# Designing a minibinder against a DnaD domain protein

We began with a 79-residue minibinder that had no reliably predicted way of sitting on its target, a DnaD domain protein from Planococcaceae. All structures and binding effects here were predicted by a model and are not experimental findings.

The starting binder: NSNSLQVKSKMEISLEKFKKLAEKKGFIVHVRERKGKEYMFLSREGRAFDVRILDKSGLEFKGDEEAAELILKIAKEAQ

The target: MTDKEIMEYLSSFTPETLLIEKNKGFAIRDIDFELIEELREKKLTDEIIKIILYYVLQRACGLRFDAIRDMAEKCVQRKISTRQEAFYLTVEEDFRWRSKREKVNACRCY

Each step mutated the incumbent, the best design so far. Residues and positions belong to the binder unless marked as the target's.

## Step 1

We changed R to F at position 32 and F to H at position 41, strand sites without established contacts. The pair appeared to compromise predicted binding. No dependable pose emerged to tell us why.

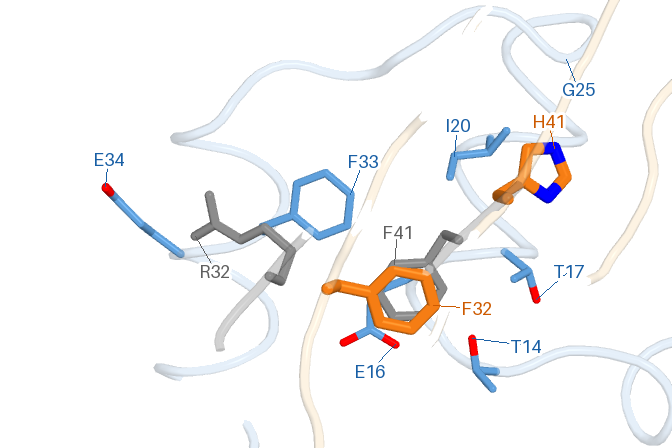
F to H at position 41 and R to F at position 32, old side chains gray and new orange, with target residues including I20 and F33 in blue. These views use one predicted model apiece and draw its polar contacts as dashes; the description keeps to bonds found in a majority of the models.

## Step 2

Next came N to Y at loop position 3 and, on the strands, I to V at 28, R to K at 34 and D to E at 50. The complex was predicted to be about as stable as before. Its placement remained uncertain, and we kept the original.

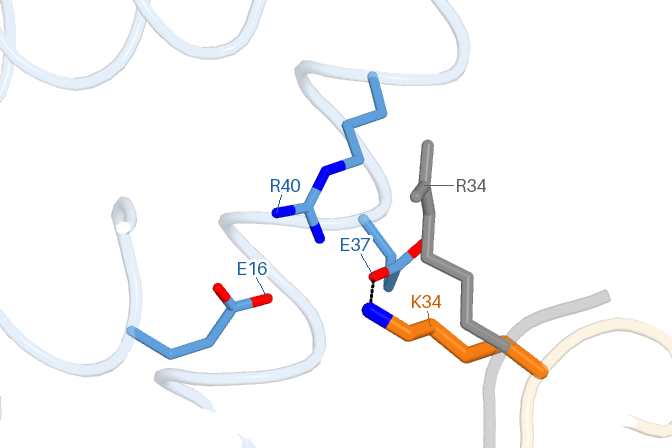
R to K at position 34, with target E16, E37 and R40.

## Step 3

We tried R to E at position 32, R to M at 34, G to D at 46 and K to F at 62. These appeared detrimental to modelled binding. They made the binder more negative, but we had no trustworthy contacts linking charge to the result.

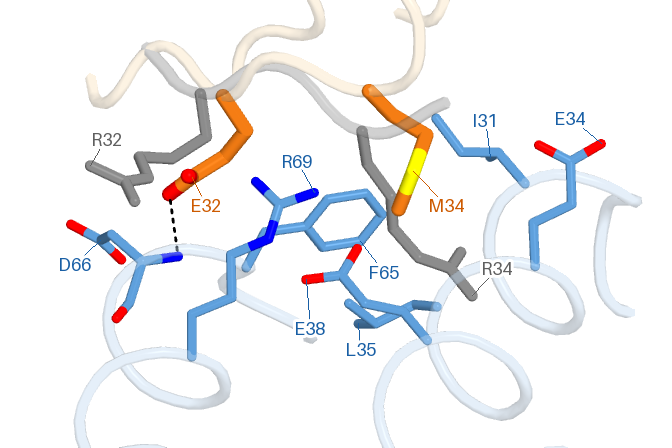
R to M at position 34 and R to E at 32, the old binder overlaid on the new pose, with target E34, E38 and F65.

## Step 4

N to Y at position 3 returned, alongside F to N at position 41. The prediction was a regression from the incumbent. Losing a hydrophobic side chain may have mattered, although the pose stayed unresolved.

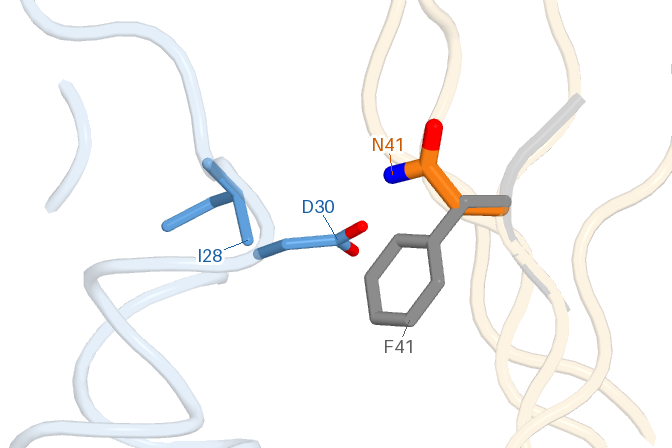
F to N at position 41, the old binder overlaid on the new pose, with target I28 and D30.

## Step 5

Two strand mutations followed, R to M at position 32 and A to W at position 48. By the calculation, they weakened binding. Tryptophan's bulk was a possible cause, with no reliable geometry to confirm it.

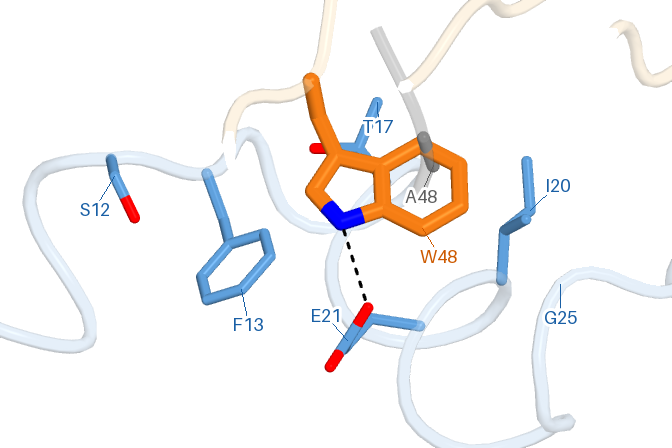
A to W at position 48, with target T17, I20 and E21.

## Step 6

We combined N to R at position 3, H to I at 30, A to Y at 48 and K to Y at 62. With these, the complex was expected to be less stable. A large ring had again replaced alanine, but the cause stayed uncertain.

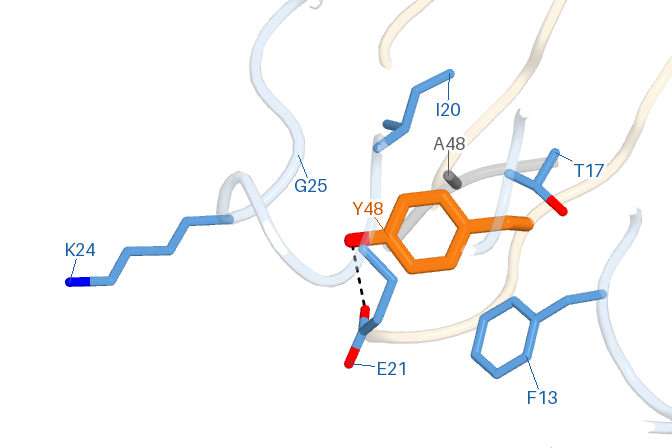
A to Y at position 48, with target T17, I20 and E21.

## Step 7

Along the fourth strand we changed A to T at position 48, F to L at 49 and D to K at 50, adding K to L at 62 on the fifth. The set appeared harmful to predicted binding, again without interpretable contacts.

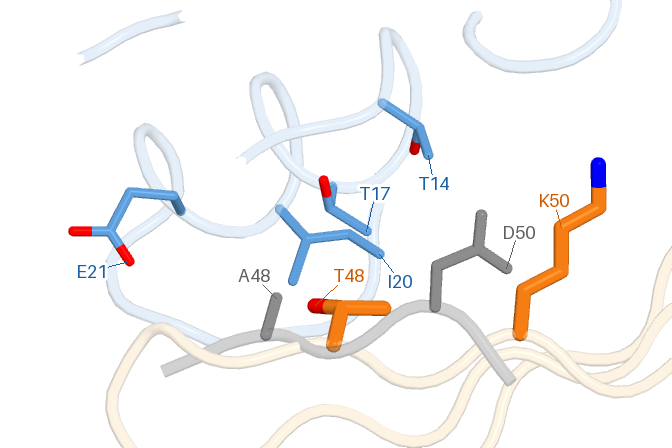
A to T at position 48 and D to K at 50, with target T14, T17 and E21.

## Step 8

Then came R to W at position 32 and S to I at position 43. The design was computed to fall behind the incumbent. Extra hydrophobic surface on these strands produced no convincing pose.

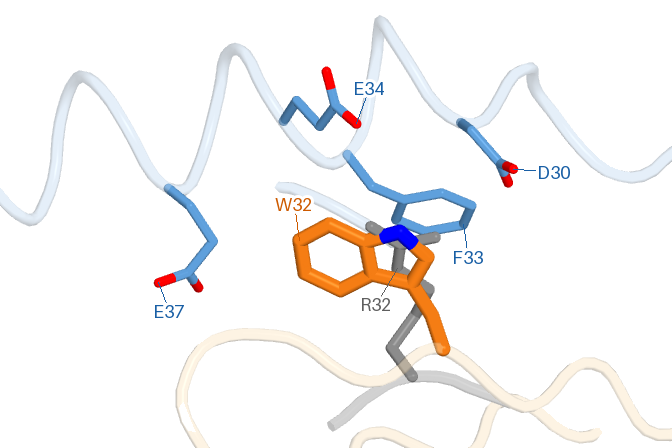
R to W at position 32, with target D30, F33 and E37.

## Step 9

We paired G to W at loop position 46 with A to T at position 48. In the model, this impaired binding. Both residues had grown, but the placement was too uncertain to diagnose crowding. The starting design remained the incumbent.

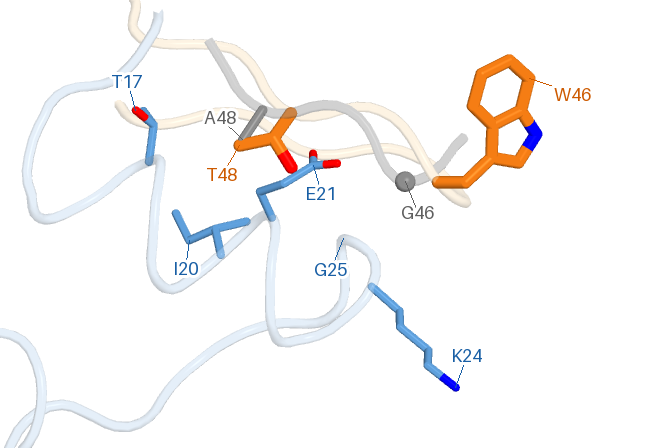
A to T at position 48 and G to W at 46, with target I20, E21 and K24.

## Step 10

We changed H to Q at position 30 and I to V at position 53, strand residues with no established partners. The complex was predicted to be far more stable, and this became the incumbent.

Now we could read an interface. Q30 lay against target A27 and F33 and hydrogen-bonded to the backbone of target I28, while V53 made no lasting contact. Glutamine's flexible amide probably anchored the binder, though neither mutation was tested alone.

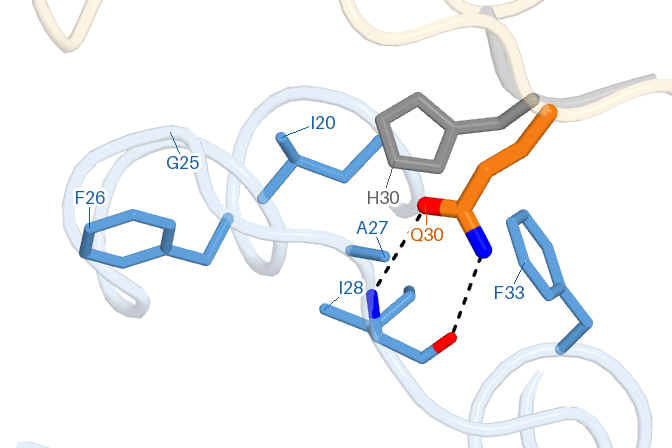
H to Q at position 30, with target A27, I28 and F33.

## Step 11

Next were R to K at position 47 and A to T at position 48. R47 had formed a salt bridge with target E21. A48 had nestled against target T17, I20 and E21, its backbone hydrogen-bonded to that glutamate.

The pair appeared severely detrimental to predicted binding. K47 held no steady contact, and T48 retained only target T17. Branched threonine may have been too large for alanine's niche.

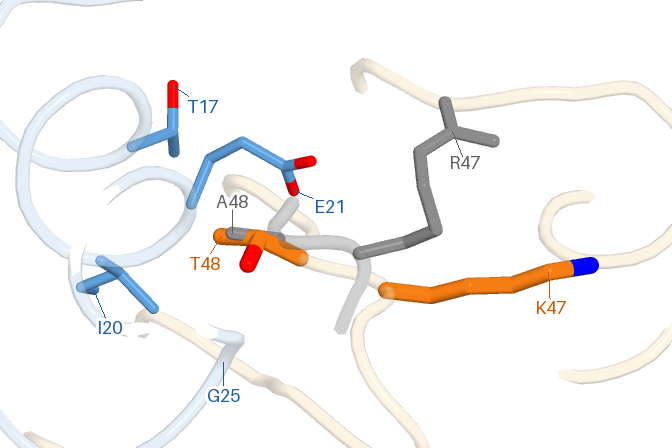
A to T at position 48 and R to K at 47, with target T17, I20 and E21.

## Step 12

We tried R to Q at position 47, the bridge to target E21, and F to Y at position 49, which had grazed target T17. The computed result was a setback from the incumbent. Q47 only brushed target E21 and G25, and Y49 stayed marginal, so the lost charge pairing was the likelier cause.

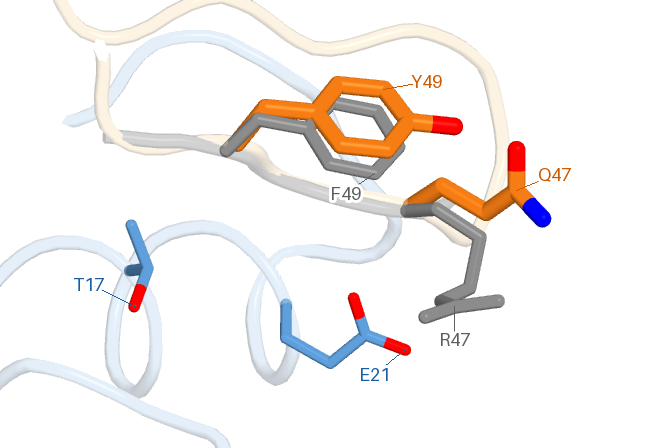
R to Q at position 47 and F to Y at 49, with target T17 and E21.

## Step 13

We combined Y to R at position 39, R to K at 47, F to Y at 49 and D to E at 50. Y39 had lacked a steady partner, R47 had bridged to target E21, F49 had grazed target T17, and D50 had rested on target T14.

The set appeared to boost modelled binding and became the incumbent. R39 formed salt bridges with target E16 and E37, despite nearby target R40. E50 hydrogen-bonded to target T14, though close to the negative target E16. K47 and Y49 made only glancing contact. The new interactions plausibly outweighed losing the bridges from position 47 to target E21 and from R34 to target E16.

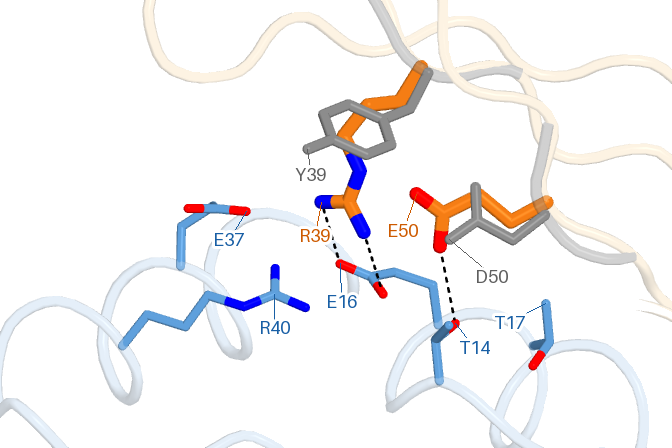
D to E at position 50 and Y to R at 39, with target T14, E16, E37 and R40.

## Step 14

We changed E to K at position 50, the hydrogen-bond partner of target T14, and K to A at position 62, which had sat near target K50. The complex was expected to be less stable.

The new lysine touched target T14 without that bond, and A62 made no steady contact. F41 gained target T17, while R34 lost its packing against target E37. Relieving like-charge pairs apparently did not repay the losses.

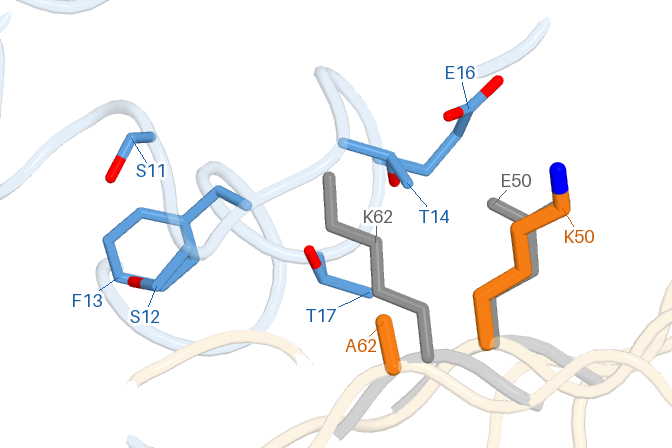
E to K at position 50 and K to A at 62, with target T14 and E16.

## Step 15

We tried L to I at position 5, Q to H at 30, E to D at 45 and E to D at 50. Only Q30 and E50 had engaged the target, hydrogen-bonding to its I28 and T14 respectively.

These appeared strongly detrimental to computed binding. H30 touched target I20 and A27 but lacked the backbone bond, whereas D50 kept its bond. That implicated position 30. New salt bridges from R34 and K35 to target glutamates did not compensate.

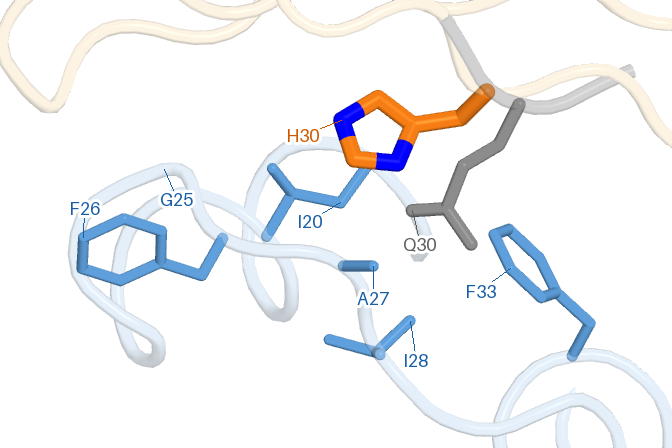
Q to H at position 30, with target I20, A27, I28 and F33.

## Step 16

Next came F to L at position 41 and K to F at position 62. F41 had packed against target E16, I20 and F33, and K62 had sat near target K50. The prediction was an improvement on the incumbent, and we carried both forward.

L41 kept the same partners, perhaps fitting more comfortably. F62 removed a like-charge pairing and leaned on target T14. Elsewhere, R52 gained a salt bridge to target D46, and R34 packed against target R40.

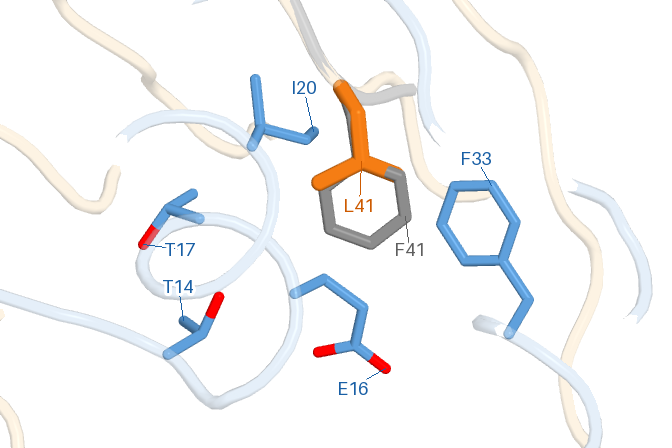
F to L at position 41, with target E16, I20 and F33.

## Step 17

We changed R to Y at position 39, which had bridged to target E16 and E37, and F to Q at position 62, which had rested on target T14. By the calculation, this compromised binding.

Y39 merely skimmed target E16 and F33, Q62 skimmed target S11 through T14, and R52 lost its bridge. Removing positive charge between the glutamates probably contributed.

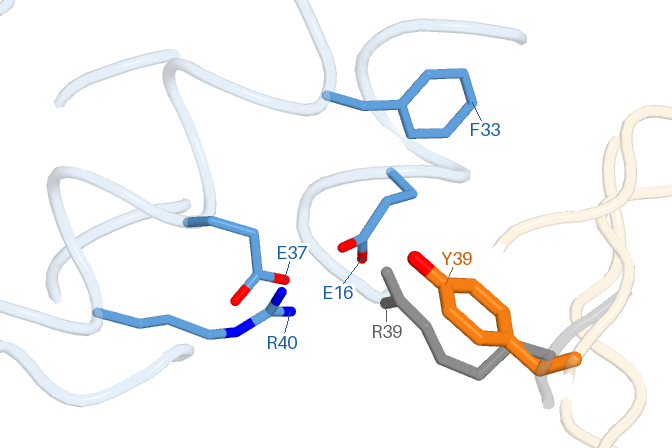
R to Y at position 39, with target E16, F33 and E37.

## Step 18

We paired F to K at position 62 with G to A at loop position 63. F62 had lain against target T14, and G63 had brushed target S12. The complex was predicted to be about as stable, so the incumbent stayed.

K62 grazed target S11, A63 had no steady partner, and R52 again lost its bridge. This hinted that L41 mattered more than F62 in step 16.

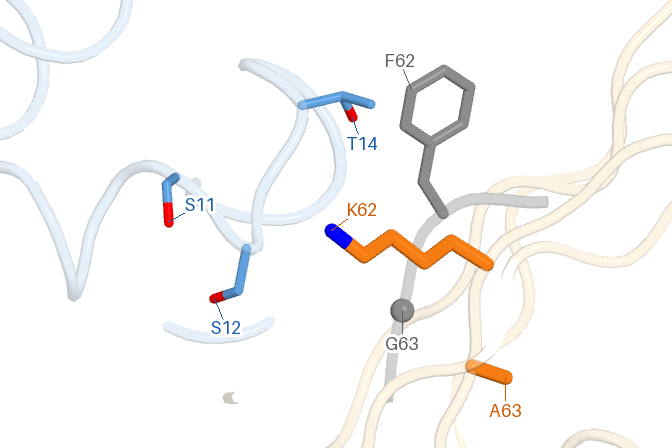
F to K at position 62 and G to A at 63, with target S11, S12 and T14.

## What this target wanted

The best design came from step 16, with a confidently modelled interface and far better predicted binding than the start. It carried Q30, R39, L41, K47, Y49, E50, V53 and F62.

Its sequence: NSNSLQVKSKMEISLEKFKKLAEKKGFIVQVRERKGKERMLLSREGKAYEVRVLDKSGLEFFGDEEAAELILKIAKEAQ

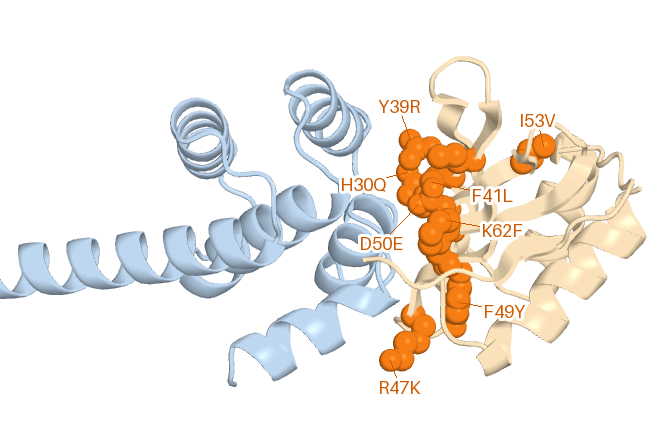
The final complex, target pale blue and binder pale orange, with side chains differing from the start as orange spheres.

Because mutations came in groups, individual roles remained inferences. The predictions favored glutamine at position 30 to bond with the backbone of target I28, and arginine at 39 to pair with target E16 and E37. They favored a hydrophobic residue at 41 against target I20 and F33, a small alanine at 48, and an acidic hydrogen-bond acceptor at 50 for target T14. R32 and R34 added salt bridges to target D30 and E37, while positions 47 and 62 seemed more negotiable.

The changes to avoid, on these predictions, were histidine at 30, polar replacements at 41, larger side chains at 48, lysine at 50, and loss of the arginine at 32 or 39.